Scientist: The target is protein adenylyltransferase from Mycoplasma feriruminatoris: MNDDFIENDYQISLSVKRLLELWDKNLFDKFELGTFKGLSQIHSYMFKDVFNFNGQIRKVNISKNNFMFCLTRYLEQNLKLVDSMKQNTFDQIIDKYIEMNICHPYREGNGRSTRLWLDQILKKQLK

The starting minibinder is: MKIISEEELLEIIFEKLLEKAEEVKETGDYSSASAQFYIQLEEFIKKTNEKTLKSFLRDIFFE

Predicted starting complex, target first:
Amino acid sequence: MNDDFIENDYQISLSVKRLLELWDKNLFDKFELGTFKGLSQIHSYMFKDVFNFNGQIRKVNISKNNFMFCLTRYLEQNLKLVDSMKQNTFDQIIDKYIEMNICHPYREGNGRSTRLWLDQILKKQLK
Amino acid sequence: MKIISEEELLEIIFEKLLEKAEEVKETGDYSSASAQFYIQLEEFIKKTNEKTLKSFLRDIFFE
């Protein structure tokens, strides 16, 4: 039983604050758009001092409600495939977002970080 | 500017995942990690209802 993945109230508040900073201060302009590297930049910033694995690709297999996410053996090659996906249309961007979430590259914080990654791509590619 | 609510995004994801599951079944191409996920999803759909499935997708995609 490992509790280092359970955020306390301070850590939850901190991650929310950093999410708002990314958006309000245009820090996204410094991060790579639509790539796993860019996602890692978001995850690292968002979860600094929250998770010790912030920005780091997981080395263990994970599941949620008996659904297995991408196996670590295939994770890096699948992330390269996601990087190569087109992002010129809304439909392409949503497909890319879904594929990145299926990879689920971190121990925790995949949903929150990948949603910001999606929103960054939508903002820059469709406007 | 597009502002997508969490509920709107969930519906889009749900419909795309159903389309992808059908596509994998029709082509028989199970060579990718996403194809393996879609197989698991389709088995889950057979054993549950839409409300439970949408709750699960919220946990996966928005958590």

All structures and outcomes here reflect computer predictions, not laboratory measurements.

What happens with binder Lys2 to Glu in the opening loop, plus Tyr38 to Phe and Ile39 to Glu in helix 2? Only Tyr38 engages the target, hydrogen-bonding to Glu99 and touching Ile102.

Colleague: The predicted effect is neutral, so the starting design remains the reference. Phe38 loses both contacts, Glu39 makes none, and Glu2 only grazes the target. New hydrogen bonds from binder Ser32 and the Ser34 backbone to target Glu99 may compensate.

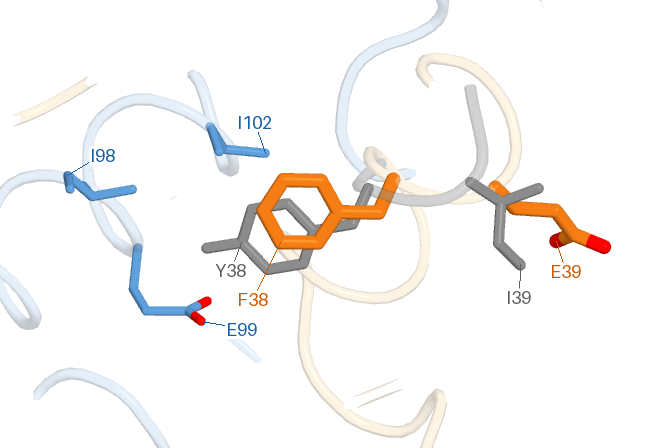
Tyr38 to Phe and Ile39 to Glu, with old side chains gray, new ones orange, and target Ile98, Glu99 and Ile102 blue. Each close-up shows one of several predicted models, with close polar atoms joined by dashes; the description keeps to bonds found in a majority of the models.

Scientist: And Leu9 to Trp in helix 1, with Ile60 to Tyr in helix 3? Leu9 sits against target Tyr97, Arg115 and Leu118, and Ile60 against Lys64 and Phe69.

Colleague: That is predicted to destabilize the complex. Trp9 reaches more hydrophobic residues but leaves Tyr97, Tyr60 leaves Lys64, and binder Ile4 loses its backbone hydrogen bond to target Arg115. Either ring may be too bulky.

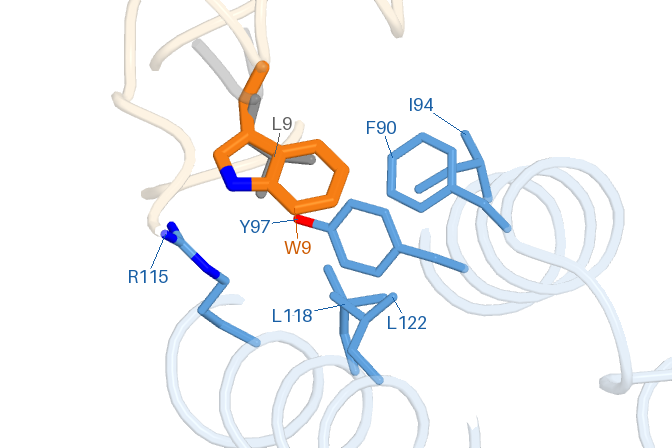
Leu9 to Trp, with target Phe90, Tyr97, Arg115 and Leu118.

Scientist: What about Met1 to Asp, Leu9 to Tyr and Ile12 to Tyr? Met1 has no stable partner, Leu9 has the same three, and Ile12, also in helix 1, meets target Phe90 and Ile94.

Colleague: The predicted effect is negative. Asp1 stays free and Tyr12 adds a hydrogen bond to target Asp91, but Tyr9, like tryptophan, leaves Tyr97. Large rings may fit poorly here, though neither variant isolates position 9.

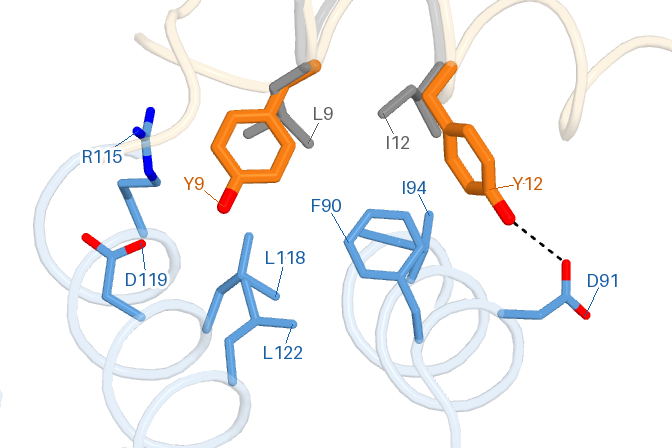
Leu9 to Tyr and Ile12 to Tyr, with target Phe90, Asp91, Ile94 and Leu118.

Scientist: Gln40 in helix 2 touches target Phe67 and hydrogen-bonds to the Met68 backbone. How does Gln40 to Lys fare?

Colleague: It is predicted to stabilize the complex and becomes the reference. Lys40 keeps Phe67 but drops the hydrogen bond, while binder Met1 and Ile3 gain hydrophobic contacts far away. The local contacts don't explain the gain.

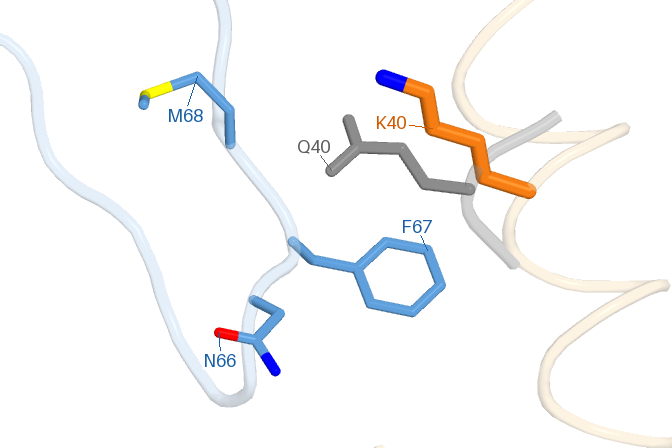
Gln40 to Lys, with target Asn66, Phe67 and Met68.

Scientist: Ser34 in helix 2 hydrogen-bonds to target Glu99. What does Ser34 to Leu do?

Colleague: Here the predicted effect is negative. Leucine lies against Glu99 and Ile102 but cannot supply the hydroxyl's hydrogen bond, probably a poor trade beside a carboxylate.

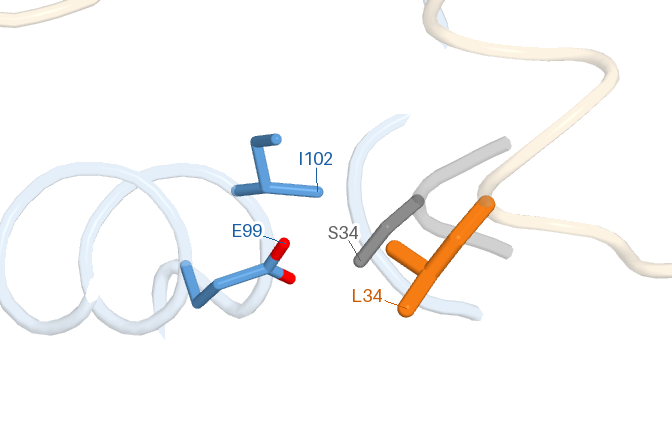
Ser34 to Leu, with target Glu99 and Ile102.

Scientist: Suppose Ser34 to Leu comes with Lys2 to Phe, where the lysine has no lasting contact?

Colleague: The pair is predicted to destabilize the complex. Phe2 meets target Arg115, but Leu34 again lacks the bond to Glu99, a likely cause.

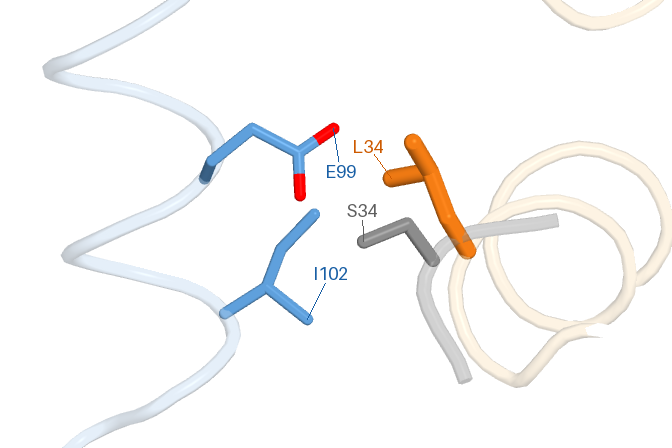
Ser34 to Leu in the paired variant, with target Glu99 and Ile102.

Scientist: How about Ile4 to Tyr and Glu6 to Trp? Ile4, in the opening loop, touches target Phe90 and bonds through its backbone to Arg115, which Glu6 in helix 1 just brushes.

Colleague: Their predicted effect is negative. Tyr4 keeps its partners and adds target Leu122, while Trp6 gains nothing. Binder Met1, Ile3 and Lys16 lose contacts, so the added bulk may unsettle this end.

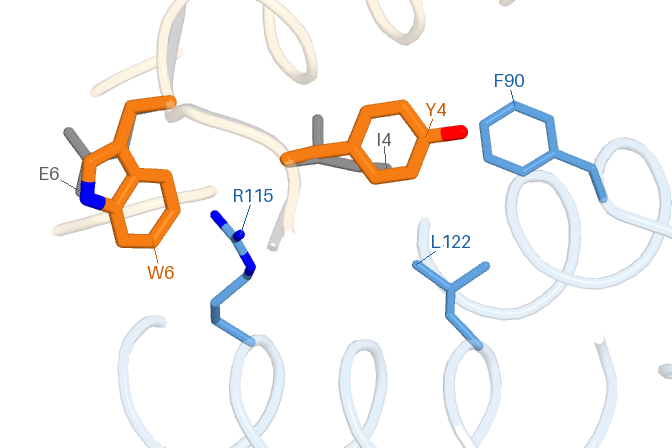
Ile4 to Tyr and Glu6 to Trp, with target Phe90, Arg115 and Leu122.

Scientist: Take Ser5 to Asn, Phe37 to Asn and Phe61 to Lys. Ser5 grazes target Arg115, and Phe37 in helix 2 touches Phe67 and Ile102. Phe61 in helix 3 rests on Ile98 and Asn101, with a backbone bond to Tyr97.

Colleague: This is predicted to destabilize the complex severely, and the binder shifts position. Asn37 retains only Ile102, while Asn5 and Lys61 hold nothing. Stripping two aromatic rings from a largely hydrophobic surface is the probable cause.

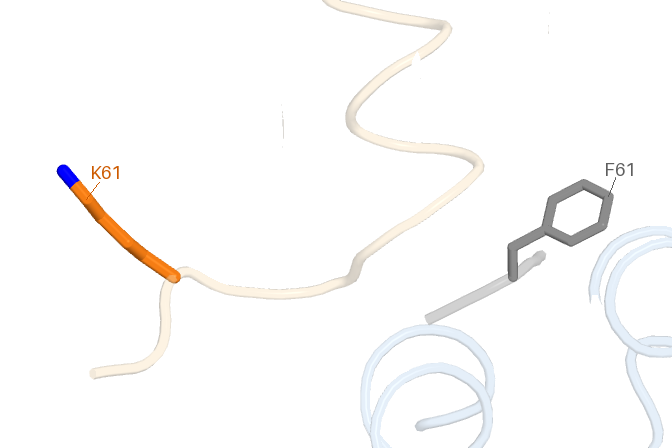
Phe61 to Lys, with the old binder overlaid on the new pose and no target residue near enough to draw.

Scientist: What of Lys2 to Phe, Leu41 to Ala and Phe56 to Ile? Lys2 is unengaged. Leu41 in helix 2 and Phe56 in helix 3 both touch target Phe67, and Phe56 also meets Asn65.

Colleague: The predicted effect is positive, and all three enter the reference. Phe2 skims target Leu122. Ala41 and Ile56 keep their partners, and binder Leu53 and Ile60 now reach Phe67 too. Smaller side chains may let that ring settle between the helices, though the credit is shared.

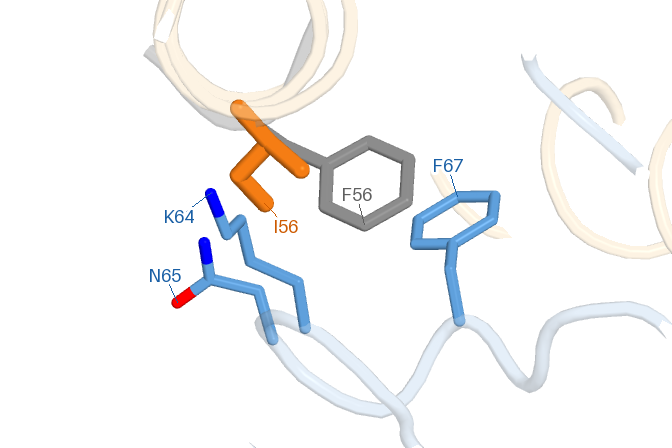
Phe56 to Ile, with target Lys64, Asn65 and Phe67.

Scientist: And Phe44 to Glu in helix 2, with Leu57 to Phe in helix 3? Phe44 touches target Phe67, while Leu57 has no steady partner.

Colleague: Together they are predicted to stabilize the complex, giving a new reference. Both new residues contact Phe67, and binder Asp59 gains a hydrogen bond to target Asn65. Phe57 may take over the aromatic role, but the two effects aren't separated.

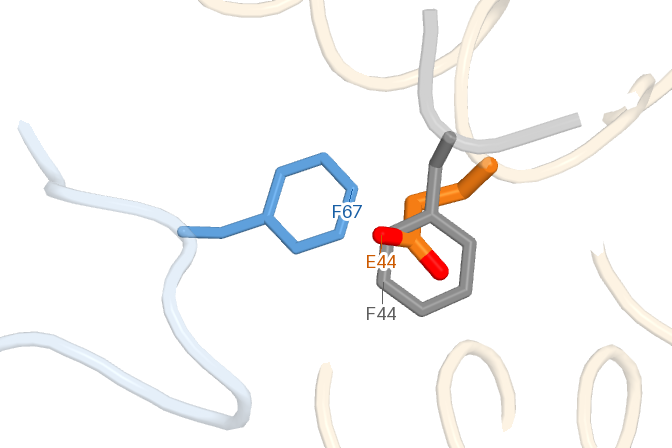
Phe44 to Glu, with target Phe67.

Scientist: Back at the serine bonded to target Glu99, what does Ser34 to Glu give?

Colleague: A negative predicted effect. The bond disappears and two negative charges sit close together, probably repelling. Both replacements here suggest a small hydrogen-bond donor suits the site.

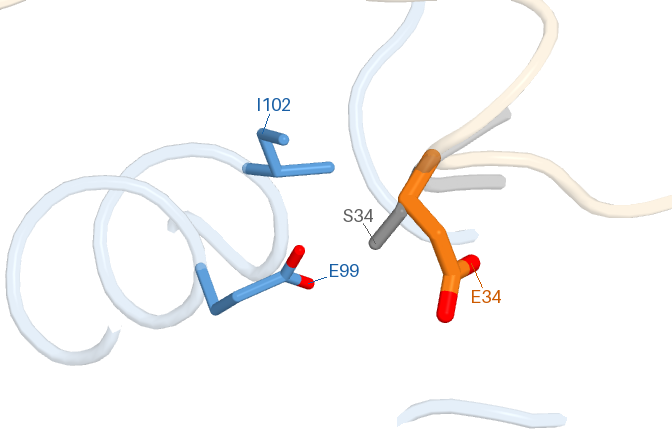
Ser34 to Glu, with target Glu99 and Ile102.

Scientist: Consider Met1 to Pro, Phe57 to Leu and Glu63 to Asn. Met1 brushes target Trp23, Asp119 and Lys123, Phe57 touches Phe67, and the terminal Glu63 bonds through its backbone to Arg112.

Colleague: Predicted stability is about unchanged, and the reference stays. Pro1 grazes Lys123, and Asn63 keeps the backbone bond. Leu57 loses Phe67, so the ring at 57 may be dispensable, unless the other replacements compensate.

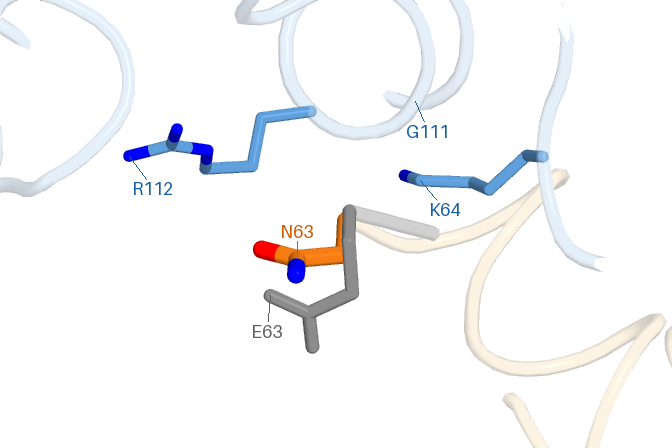
Glu63 to Asn, with target Lys64, Gly111 and Arg112.

Scientist: What about Ile12 to Tyr with Ala41 to Asp? Ile12 lies against target Phe90 and Ile94, and Ala41 against Phe67.

Colleague: The predicted effect is strongly negative. Tyr12 loses Ile94, and Asp41 puts a charge against Phe67. Burying a carboxylate is probably costly, though the tyrosine may contribute.

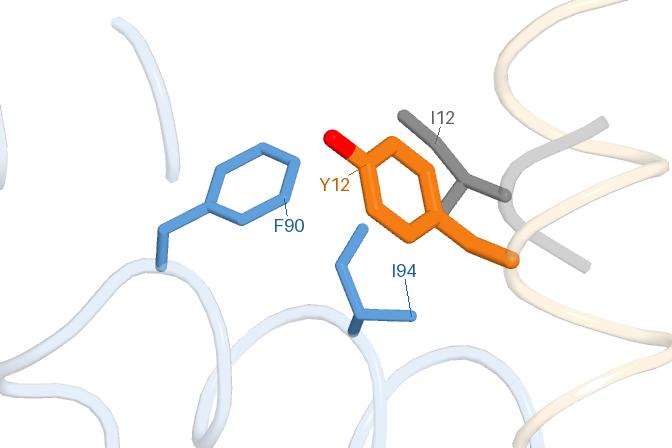
Ile12 to Tyr, with target Phe90 and Ile94.

Scientist: And Ala41 to Leu alone, restoring the original residue beside target Phe67?

Colleague: It is predicted to destabilize the complex. Leu41 touches Phe67, but binder Phe57 no longer does. That suggests crowding and supports alanine in this setting.

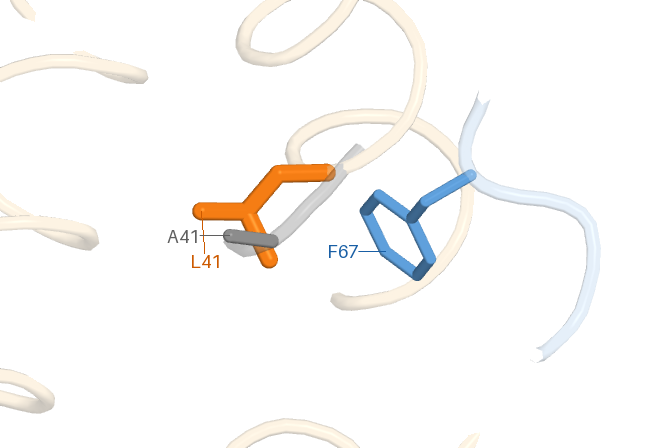
Ala41 to Leu, with target Phe67.

Scientist: Lys40 now touches target Asn66 and Phe67. How does Lys40 to Arg compare?

Colleague: There is little predicted difference, so lysine stays. Arg40 keeps Phe67 but not Asn66. Either long, positive side chain seems acceptable.

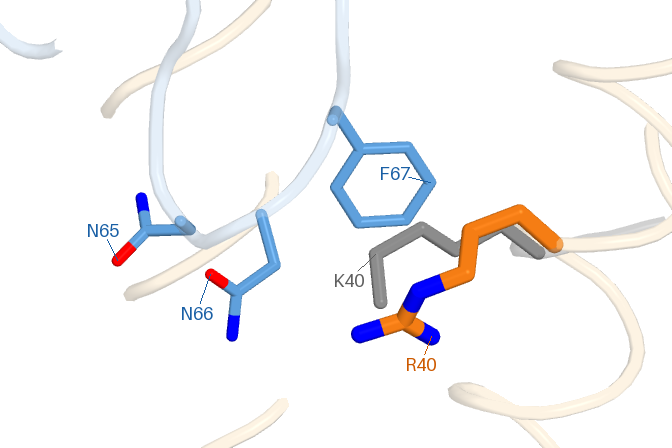
Lys40 to Arg, with target Asn65, Asn66 and Phe67.

Scientist: What if the contact with target Phe67 is altered by Ala41 to Glu?

Colleague: That is predicted to destabilize the complex greatly. Glu41 hardly reaches the ring, and the binder's opening loop loses contacts. Both size and charge probably count against it.

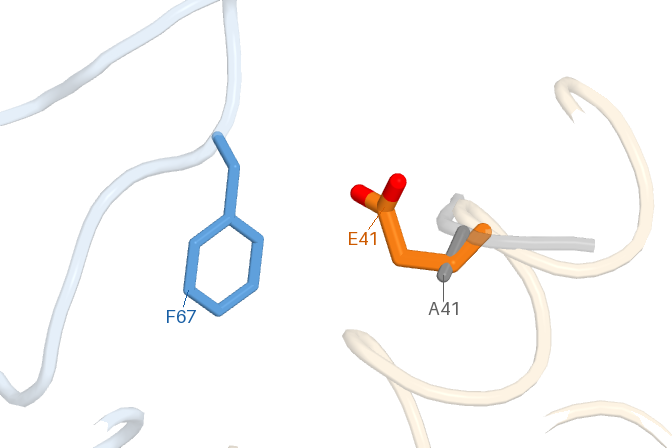
Ala41 to Glu, with target Phe67.

Scientist: And Ala41 to Leu, Ile56 to Val and Phe57 to His? All three touch target Phe67, and Ile56 also meets Asn65.

Colleague: A large negative effect is predicted. Val56 and His57 keep their partners, but Leu41 only skims Phe67. The drop exceeds that for leucine alone, so a smaller residue at 56 or a more polar one at 57 probably adds to it.

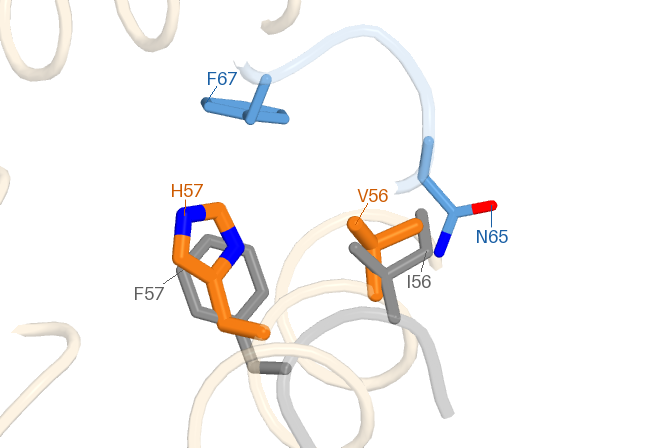
Ile56 to Val and Phe57 to His, with target Asn65 and Phe67.

Scientist: How do Leu9 to Val and Ala33 to Ser fare? Leu9 contacts target Tyr97, Arg115 and Leu118, while Ala33 in helix 2 brushes Cys70 and Ile102.

Colleague: They are predicted to destabilize the complex. Ser33 remains peripheral, while Val9 loses Leu118 and only grazes the other two. Valine is probably too short.

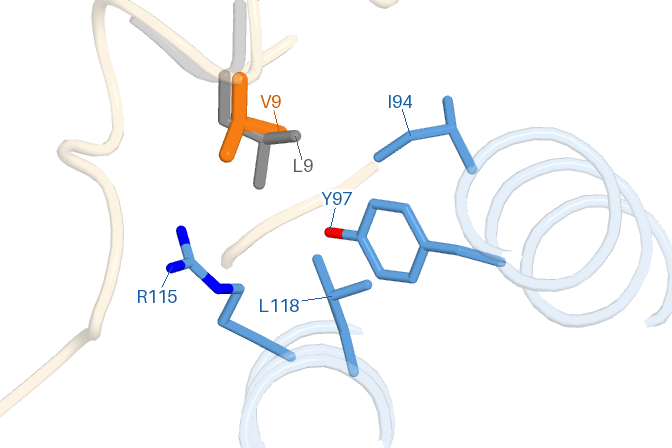
Leu9 to Val, with target Tyr97, Arg115 and Leu118.

Scientist: Which design comes out best?

Colleague: The one carrying Lys2 to Phe, Gln40 to Lys, Leu41 to Ala, Phe44 to Glu, Phe56 to Ile and Leu57 to Phe. Its interface is confidently modelled, and its complex is predicted to be far more stable than the starting one.

Its sequence is: MFIISEEELLEIIFEKLLEKAEEVKETGDYSSASAQFYIKAEEEIKKTNEKTLKSIFRDIFFE

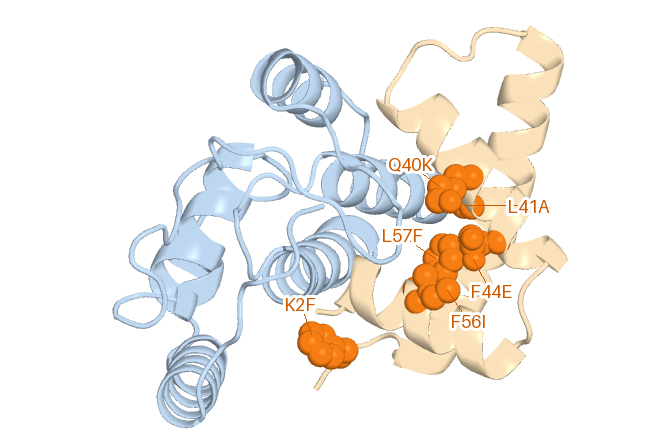
The final complex, with the target pale blue, the binder pale orange and the changed side chains as orange spheres.

Scientist: So what does this target want from a binder?

Colleague: The predictions favor a snug, mostly hydrophobic seat for target Phe67: alanine at binder position 41, surrounded by Phe37, Ile56, Phe57 and Ile60, with Glu44 and a lysine or arginine at 40 alongside.

Against the target's helices, they favor medium aliphatic residues at binder positions 4, 9 and 12, and phenylalanine at 61, although these preferences come from combined replacements. Binder Phe2 extends the modelled interface to target Trp23 and Leu116. For polar contacts, they favor binder Ser34 facing target Glu99, and the best model pairs binder Lys16 with target Asp91 and Asp95.

They disfavor acidic residues or leucine at 34 and 41, large rings or valine at 9, and polar substitutes for the rings at 37 and 61 together.